Side-chain swaps in a nanobody against a Bdellovibrio YceI-like protein

The target was the lipid/polyisoprenoid-binding YceI-like domain-containing protein from Bdellovibrio.

Target sequence: MRTLLFSVIATSLVTTTAYATKFDVDKAHTNVSFTAPHLMVSKVKGRFDQVSGTFEFDEKSMKLSDINVTIKTESINTNEADRDKHMRSPDFFDVAKFPEMTFKSTNVKYDKNKPDKVEGDLTIRGITKKVTLDVDYNGAVTDPWGNRVITFEAEGEVNRKDFGLNWNKAMDKGGFVVGDKIKIEIDGEAKVAAAPTAPKK

Starting nanobody, numbered sequentially along the chain: QVQLVESGGGLVRPGGSLRLSCAASGSTPELRSMGWYRQAPGKQRELVARIRNPGGILYADSVKGRFTISRDNAKNAVYLQMNSLKPEDTAVYYCNAKVSRRRRSRYWGQGTQVTVSS

Co-folded model of the target and the binder:
Amino acid sequence: MRTLLFSVIATSLVTTTAYATKFDVDKAHTNVSFTAPHLMVSKVKGRFDQVSGTFEFDEKSMKLSDINVTIKTESINTNEADRDKHMRSPDFFDVAKFPEMTFKSTNVKYDKNKPDKVEGDLTIRGITKKVTLDVDYNGAVTDPWGNRVITFEAEGEVNRKDFGLNWNKAMDKGGFVVGDKIKIEIDGEAKVAAAPTAPKK
Amino acid sequence: QVQLVESGGGLVRPGGSLRLSCAASGSTPELRSMGWYRQAPGKQRELVARIRNPGGILYADSVKGRFTISRDNAKNAVYLQMNSLKPEDTAVYYCNAKVSRRRRSRYWGQGTQVTVSS
Repeated sequence: MRTLLFSVIATSLVTTTAYATKFDVDKAHTNVSFTAPHLMVSKVKGRFDQVSGTFEFDEKSMKLSDINVTIKTESINTNEADRDKHMRSPDFFDVAKFPEMTFKSTNVKYDKNKPDKVEGDLTIRGITKKVTLDVDYNGAVTDPWGNRVITFEAEGEVNRKDFGLNWNKAMDKGGFVVGDKIKIEIDGEAKVAAAPTAPKK
Repeated sequence: QVQLVESGGGLVRPGGSLRLSCAASGSTPELRSMGWYRQAPGKQRELVARIRNPGGILYADSVKGRFTISRDNAKNAVYLQMNSLKPEDTAVYYCNAKVSRRRRSRYWGQGTQVTVSS
């Protein structure tokens, strides 16, 4: 009489397989880069070498959610040591006070059943602004260890002044007029996350 | 306005080799990544190999060690050298490219047939 209801509940609890949809960004194969316009025709390009993140993705439904990315600001790299030192200073990222930038998704928009745009909260220098990134899912493979690996690209623009990056350009080498709109490009891989182990003791 | 033109498909015996080529024509934007995908009859399209700039190369496990992706940035071209071909490699192969522009720019070729048969 009541045993069928209890058995169904117990079976559902034992057979959960929710592990397969969480992905970790593979920092060894992911590049977070930016381009700032420079006076006239030149551009300043840089990247952040230390990125981590997680998200939920279902390859069958193409559903994408719960994107959380962290970037260590000290990892800024423009291939010029003096500029990188200045960008770590209180004039820019102030890495001593703000060691991380973060992005947390709030909404995902789809086009033709594929992820197309991700809206989220970007925090830089302690200031949080809503931004929109264009995203592309480029496919998945199984690696030699049996892990599912996906490849993706993302891009967007931000205004650096929205994040208190108001440095007056006078201190940048090679020019005083650096444009305010910063192009962001992300090219990377993610792997299915290992299932969490229960805490011991 | 980028067009991708694939070539190099055909019929080959098991154990043979083919080299696929894909060239981008039109306005010459900076290519961020290019890749090869394949679709066998009755199956979903799958990633075979992708090459990024910057970044690396990713191969499907089923082709690693047999296939080699390469690119020629001066020609905006990507190549797939396919060695030790197996009947399971029979499919239509598609080229895909992502370009560096402020607007979205993903492009697909029309596909080239590869048939591996005795």

All structures and effects on binding described here were computed, and none has been tested by experiment.

The first variant combined Arg50→Lys in the nanobody's CDR2 with Arg102→Ile in CDR3. Arg50 had rested against the target's Asn138 and formed a salt bridge with Glu153, while Arg102 had paired with the target's Glu157. According to the prediction, this variant bound worse than the starting design, which remained the running best. It could not be placed reliably on the target. Lysine has less reach than arginine and isoleucine has no charge, so either swap might have weakened an ion pair.

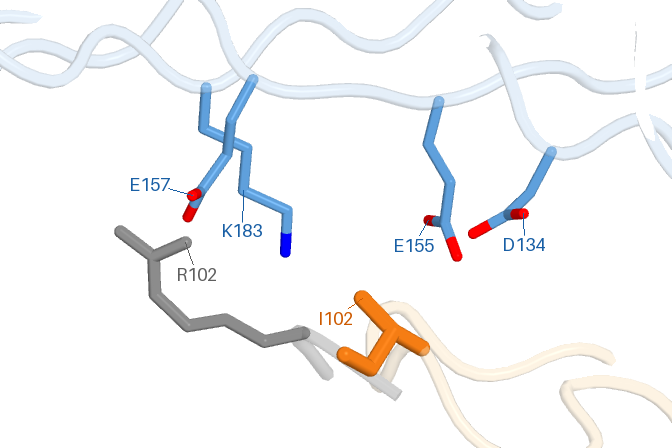
Arg102→Ile overlaid on the earlier pose near target Glu155 and Glu157, with the old side chain gray, the new one orange and target residues blue. These views use one predicted model apiece and draw its polar contacts as dashes; only those that persist from model to model count as bonds in the text.

Arg32→Asn changed a CDR1 residue that had formed salt bridges with the target's Glu155, Glu185 and Asp187 and a hydrogen bond to the Ile186 backbone. With this swap in place, predicted binding fell sharply. No dependable model of the complex emerged. A short, neutral asparagine probably could not replace a long cation that spanned a cluster of acids.

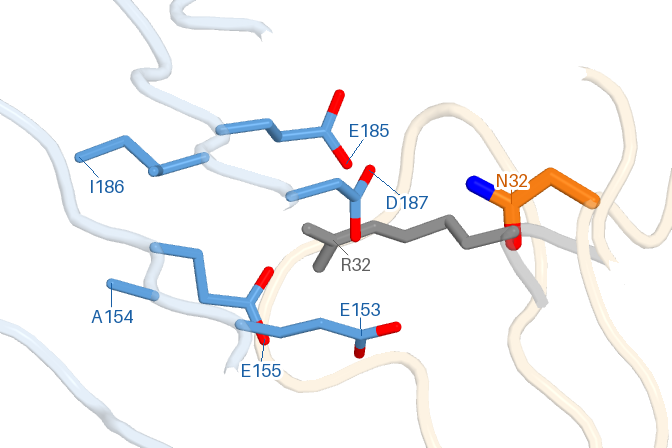
Arg32→Asn beside target Glu155, Glu185, Ile186 and Asp187.

Ser100→Ile replaced a CDR3 residue that had only grazed the target's Lys183 and Glu185. The computed outcome was a gain in binding, and this variant became the running best. The isoleucine itself merely brushed Glu185. Elsewhere, the nanobody's framework Ala60 came against the target's Val141, and Arg32 lost its salt bridge to Glu185. These contacts did not clearly explain the gain.

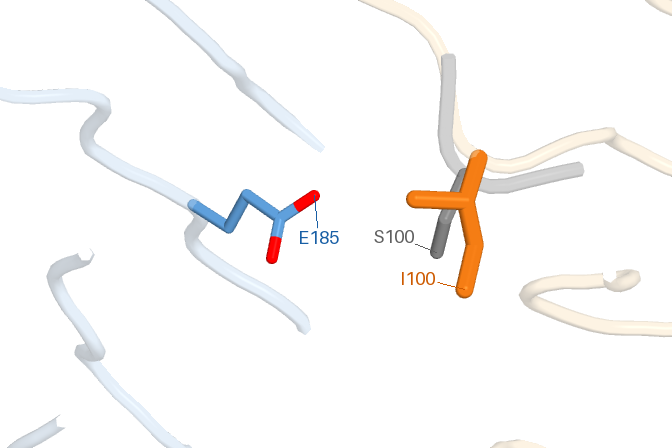
Ser100→Ile beside target Glu185.

Lys98→Ser and Arg106→Lys were then made together in CDR3. Lys98 had lain against the target's Asp136 and Glu153, pairing with the aspartate, and Arg106 had touched Asp136 and hydrogen-bonded to Asn138. In terms of predicted binding, the pair made the nanobody superior to the running best, and both swaps were carried forward. Ser98 hydrogen-bonded to Glu153. Lys106 kept the arginine's contacts and added a hydrogen bond to the target's Tyr137 backbone, while the nanobody's Arg52 gained contact with Gly188. Smaller side chains may have fitted this strand surface more closely, though neither swap could be credited alone.

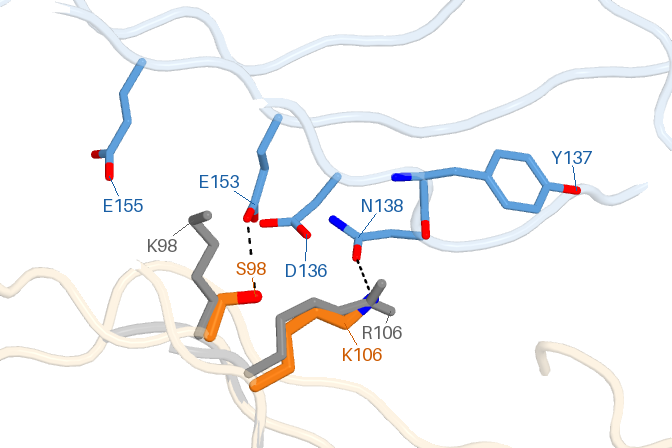
Lys98→Ser and Arg106→Lys with target Asp136, Tyr137, Asn138 and Glu153.

The next variant paired Arg52→His in CDR2 with Ile100→Arg. Arg52 had hydrogen-bonded to the target's His29 backbone and Thr151, lain along Asp187 to Glu189, and formed a salt bridge with Glu189. Ile100 had hardly reached Glu185. The prediction had this variant binding better than the running best, which it replaced. His52 touched only Glu189, with a hydrogen bond, while Arg100 settled against Glu185 in a salt bridge. That new ion pair was a plausible source of the gain, but the histidine may also have contributed.

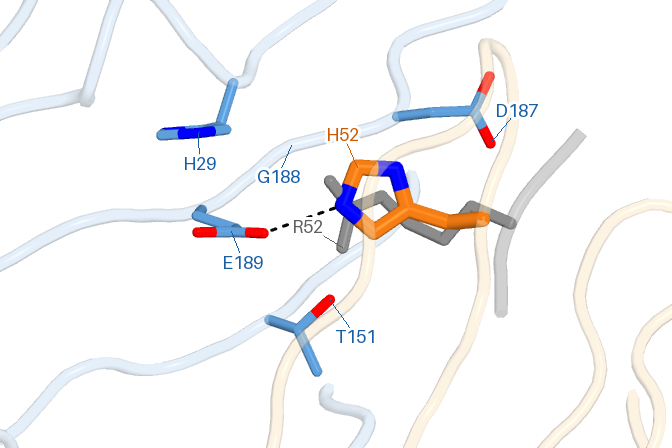
Arg52→His with target His29, Thr151, Asp187 and Glu189.

Asn53→Asp in CDR2 came with Arg102→Gly. Asn53 had made only glancing contact with the target's Asn31 and Asp187, and Arg102 by now only skimmed Glu155. With both in place, modelled binding stayed about level, and the running best was retained. Asp53 lay against Asp187, and Gly102 had no lasting contact. Both positions seemed peripheral, which would explain why even these changes of charge were tolerated.

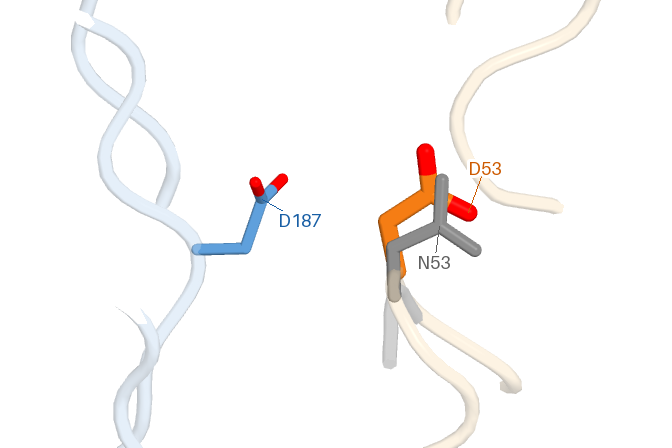
Asn53→Asp beside target Asp187.

Ser33→Arg in CDR1 was combined with Arg100→Tyr. Ser33 had hydrogen-bonded to the target's Glu153, and Arg100 had paired with Glu185. The predicted outcome was a large loss of binding. The bound arrangement was too uncertain to interpret. Arginine may have been too bulky for the serine's place, despite the acid nearby, and tyrosine could not preserve a salt bridge.

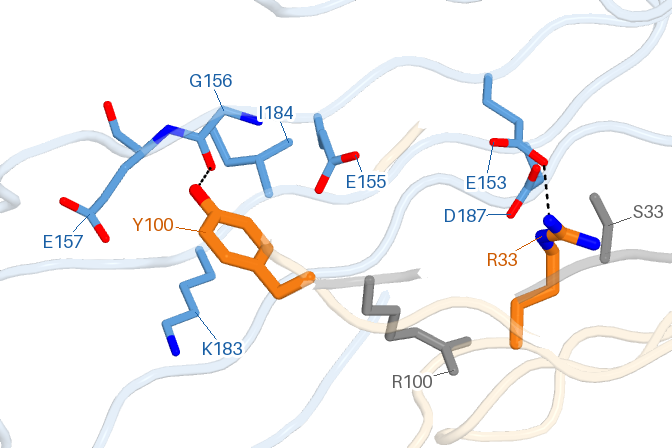
Ser33→Arg and Arg100→Tyr among target Glu153, Glu155, Lys183 and Asp187.

Arg32→Asn was tried again, now with Pro54→Glu in CDR2. In the running best, Arg32 lay against the target's Glu153 and Glu185, paired with Glu155 and Asp187, and hydrogen-bonded to the backbones of Ala154 and Ile186. Pro54 rested on the target's Asn31. For binding, these swaps presumably made the nanobody far inferior to the running best. The model gave no trustworthy placement. Losing Arg32 had been costly by itself earlier, so the glutamate's share was unclear.

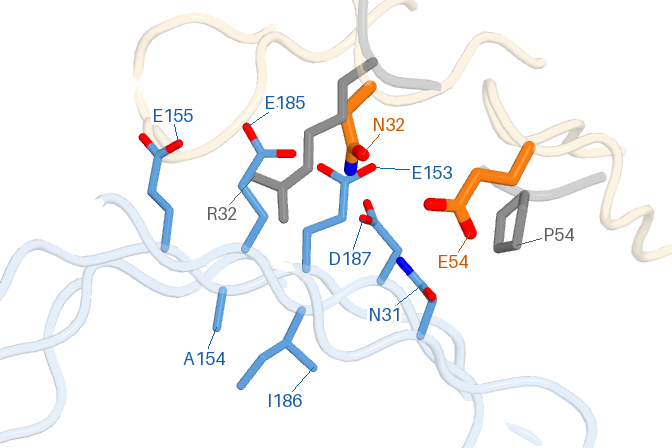
Arg32→Asn and Pro54→Glu overlaid on the earlier pose, with target Asn31, Glu155, Glu185 and Asp187.

Another variant joined Arg32→Asn to His52→Arg, changing the arginine in the acidic cluster and the histidine bonded to the target's Glu189. According to the prediction, it bound worse than the running best. Asn32 hydrogen-bonded to Glu153 and Asp187, and Arg52 regained the Glu189 salt bridge and the bond to the His29 backbone. The nanobody's Pro54 left Asn31. Neutral hydrogen bonds at position 32 apparently did not replace its ion pairs, even with a positive charge restored at 52.

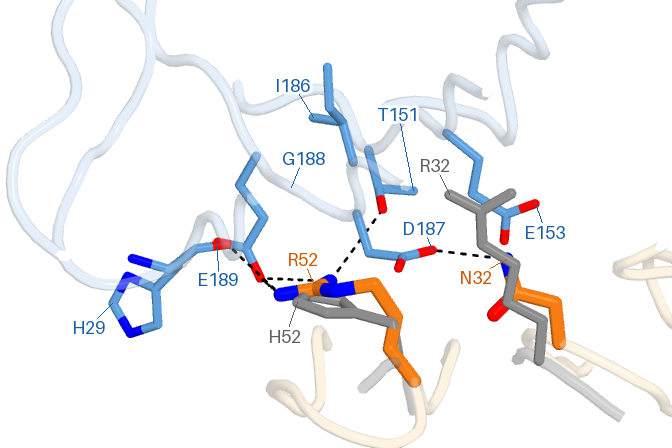
Arg32→Asn and His52→Arg with target His29, Glu153, Asp187 and Glu189.

Arg32→Tyr, made alone, put an aromatic ring where arginine had bridged the target's Glu155 and Asp187. With tyrosine in place, computed binding dropped steeply. The nanobody found no convincing position on the target. Since a large neutral residue had now fared poorly as well as a small one, this site probably needed arginine's charge and hydrogen-bond donors.

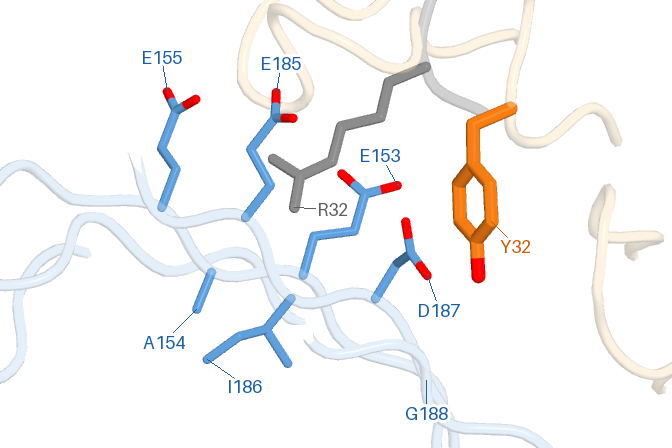
Arg32→Tyr beside target Glu153, Glu155, Glu185 and Asp187.

Leu58→Tyr in CDR2 was paired with Arg100→Lys. Leu58 had nestled against the target's Val141, Val149 and Thr151, and Arg100 had bridged to Glu185. The modelled outcome was a large loss of binding. No reliable contacts could be read from the structure. Lysine kept the charge, so suspicion fell more on the tyrosine, which may have been too large and polar for that nonpolar patch, but the two effects were not separated.

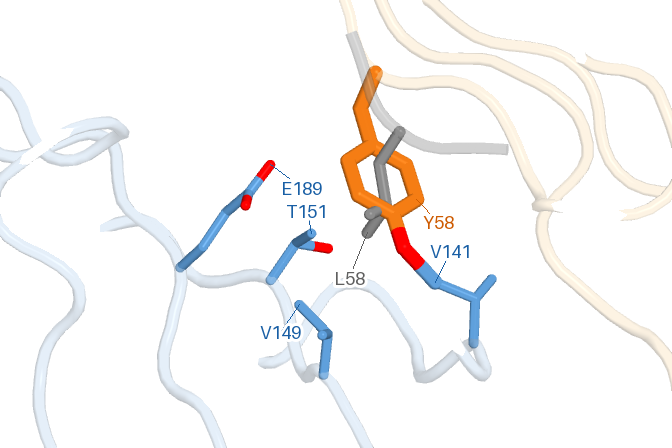
Leu58→Tyr with target Val141, Val149, Thr151 and Glu189.

Leu58→Tyr also appeared with Asn53→Arg, replacing the leucine on the target's valine patch and the asparagine that lightly touched Asn31 and Asp187. In expected binding, this pair left the nanobody far inferior to the running best. Its placement was again uncertain. The tyrosine shared with the previous variant strengthened the case against a ring at 58, although Arg53 could have done harm too.

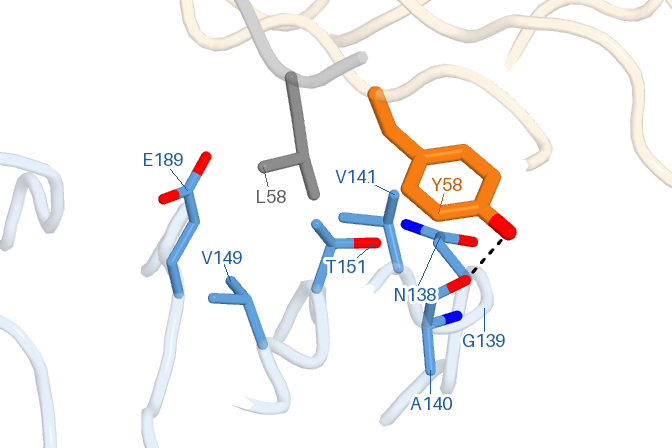
Leu58→Tyr among target Gly139, Val141, Val149 and Thr151.

Arg50→Gln was combined with Ser98→Tyr. Arg50 had leaned on the target's Asn138, and Ser98 had hydrogen-bonded to Glu153. The prediction had this variant binding much worse than the running best. The complex could not be modelled with confidence. Glutamine removed a positive charge near an acidic surface, and tyrosine added considerable bulk, so either could have been responsible.

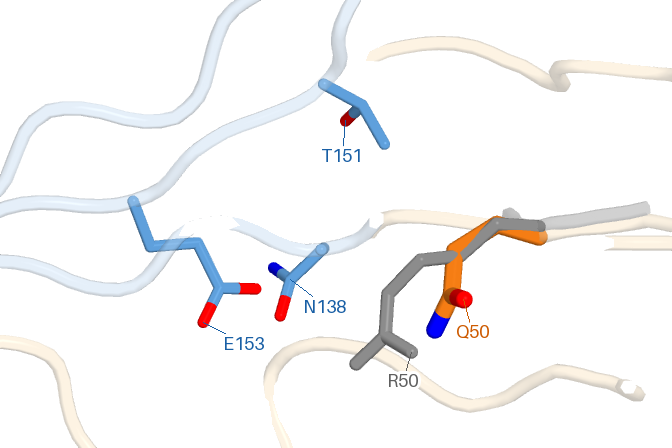
Arg50→Gln overlaid on the earlier pose, with target Asn138, Thr151 and Glu153.

Ser98→Phe changed only the serine that bonded to the target's Glu153. With phenylalanine in place, predicted binding fell a long way. The ring lay against Asp136 and Glu153 without the hydrogen bond, and the nanobody's Lys106 lost its contact with Asp136. A nonpolar ring probably shielded those carboxylates from water while offering them no partner. Its bulk could also help account for the preceding result with tyrosine.

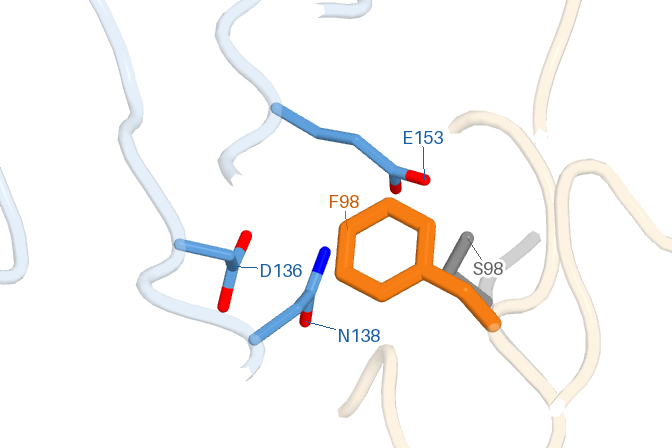
Ser98→Phe with target Asp136, Asn138 and Glu153.

His52→Tyr replaced the histidine that touched and hydrogen-bonded to the target's Glu189. The computed outcome was a loss of binding. Tyr52 bonded instead to Asn138 and Thr151 and lay against Glu153 and Asp187. The nanobody's Arg50 gained a salt bridge to Glu153 and Leu58 reached Glu189, but Pro54 left Asn31. The new contacts evidently did not make up for the old ones, perhaps because the larger ring shifted CDR2.

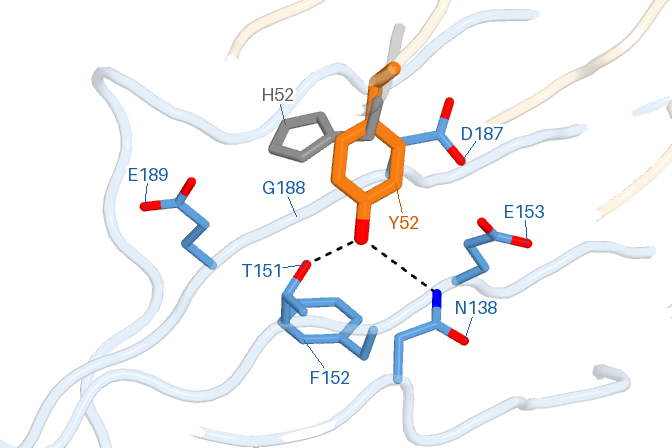
His52→Tyr with target Asn138, Thr151, Glu153, Asp187 and Glu189.

Arg32→Phe and His52→Glu together altered the residues that engaged the target's Glu155 and Asp187, and its Glu189, respectively. They presumably made the nanobody a far weaker binder than the running best. No credible docked structure resulted. Phenylalanine removed the cation from the acidic cluster, and glutamate placed a negative charge near Glu189, both likely to be unfavorable.

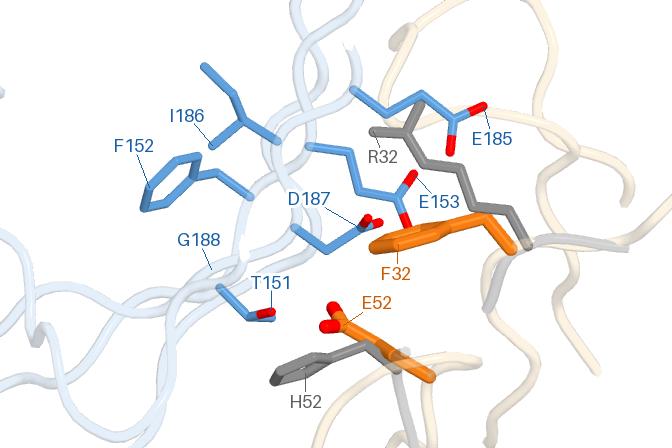
Arg32→Phe and His52→Glu overlaid on the earlier pose, with target Thr151, Glu153, Glu185 and Asp187.

Leu58→Thr came with Arg100→Lys, changing the leucine against the target's Val141, Val149 and Thr151 and the arginine against Glu185. According to the prediction, this variant bound far worse than the running best. Thr58 still touched Val141 but lost Val149 and Thr151, and hydrogen-bonded to Glu189. Lys100 kept the salt bridge but lay less closely against Glu185. The nanobody's His52 traded its Glu189 bond for one to Thr151 and touched Glu153, Arg32 gained a salt bridge to Glu153, and Lys106 lost its Asn138 bond. Poorer filling of the nonpolar patch was a likely cause, though the lysine could not be cleared.

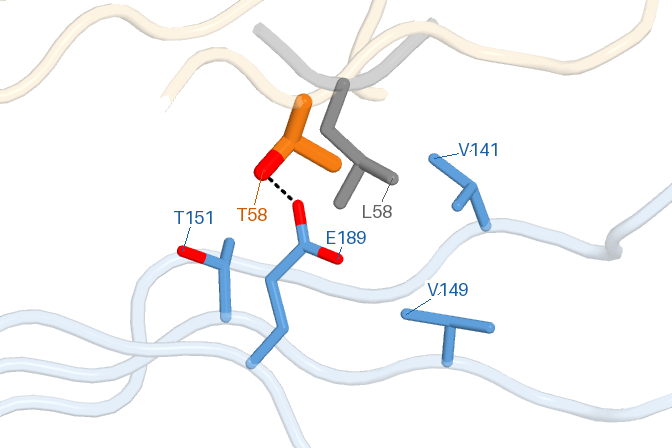
Leu58→Thr with target Val141, Val149, Thr151 and Glu189.

The best design overall was the one reached with Arg52→His and Ile100→Arg. It differed from the start by Arg52→His, Lys98→Ser, Ser100→Arg and Arg106→Lys, had a confidently modelled interface, and was predicted to bind far better than the starting nanobody.

Final sequence: QVQLVESGGGLVRPGGSLRLSCAASGSTPELRSMGWYRQAPGKQRELVARIHNPGGILYADSVKGRFTISRDNAKNAVYLQMNSLKPEDTAVYYCNASVRRRRRSKYWGQGTQVTVSS

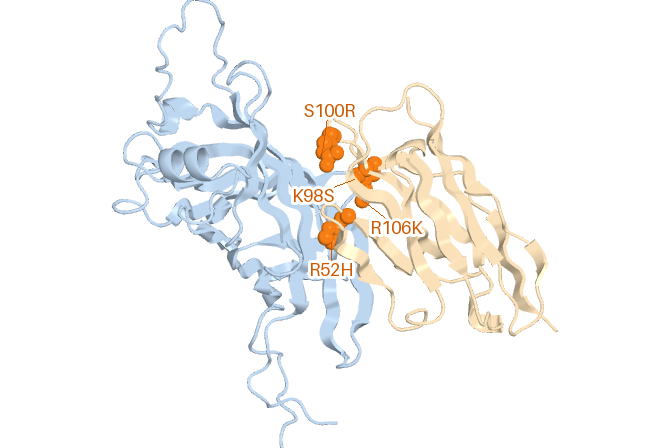
The whole final complex, with the target pale blue, the nanobody pale orange and the side chains that differ from the start as orange spheres.

The predictions favored a binder that met this target's acidic strands with well-placed cations and compact hydrogen-bonding residues. The clearest preference was for arginine at nanobody position 32, reaching the target's Glu155, Asp187 and nearby backbone. The best design also used Arg100 against Glu185, Lys106 along Asp136 to Asn138, His52 at Glu189, and serines at 33 and 98 bonding to Glu153, although several of these were judged only in pairs. Leucine was favored at 58, covering the target's Val141, Val149 and Thr151, with the nanobody's Leu47 and Ala60 also meeting Val141. Arg50 against Asn138 seemed worth keeping, while positions 53 and 102 appeared to allow some freedom.

The predictions argued against neutral residues at 32, aromatic rings at 52 and 98, and, less directly, bulk at 33 and either tyrosine or threonine at 58. Positive charge was not favored everywhere, since a small serine served well at 98, and new contacts did not always bring better predicted binding.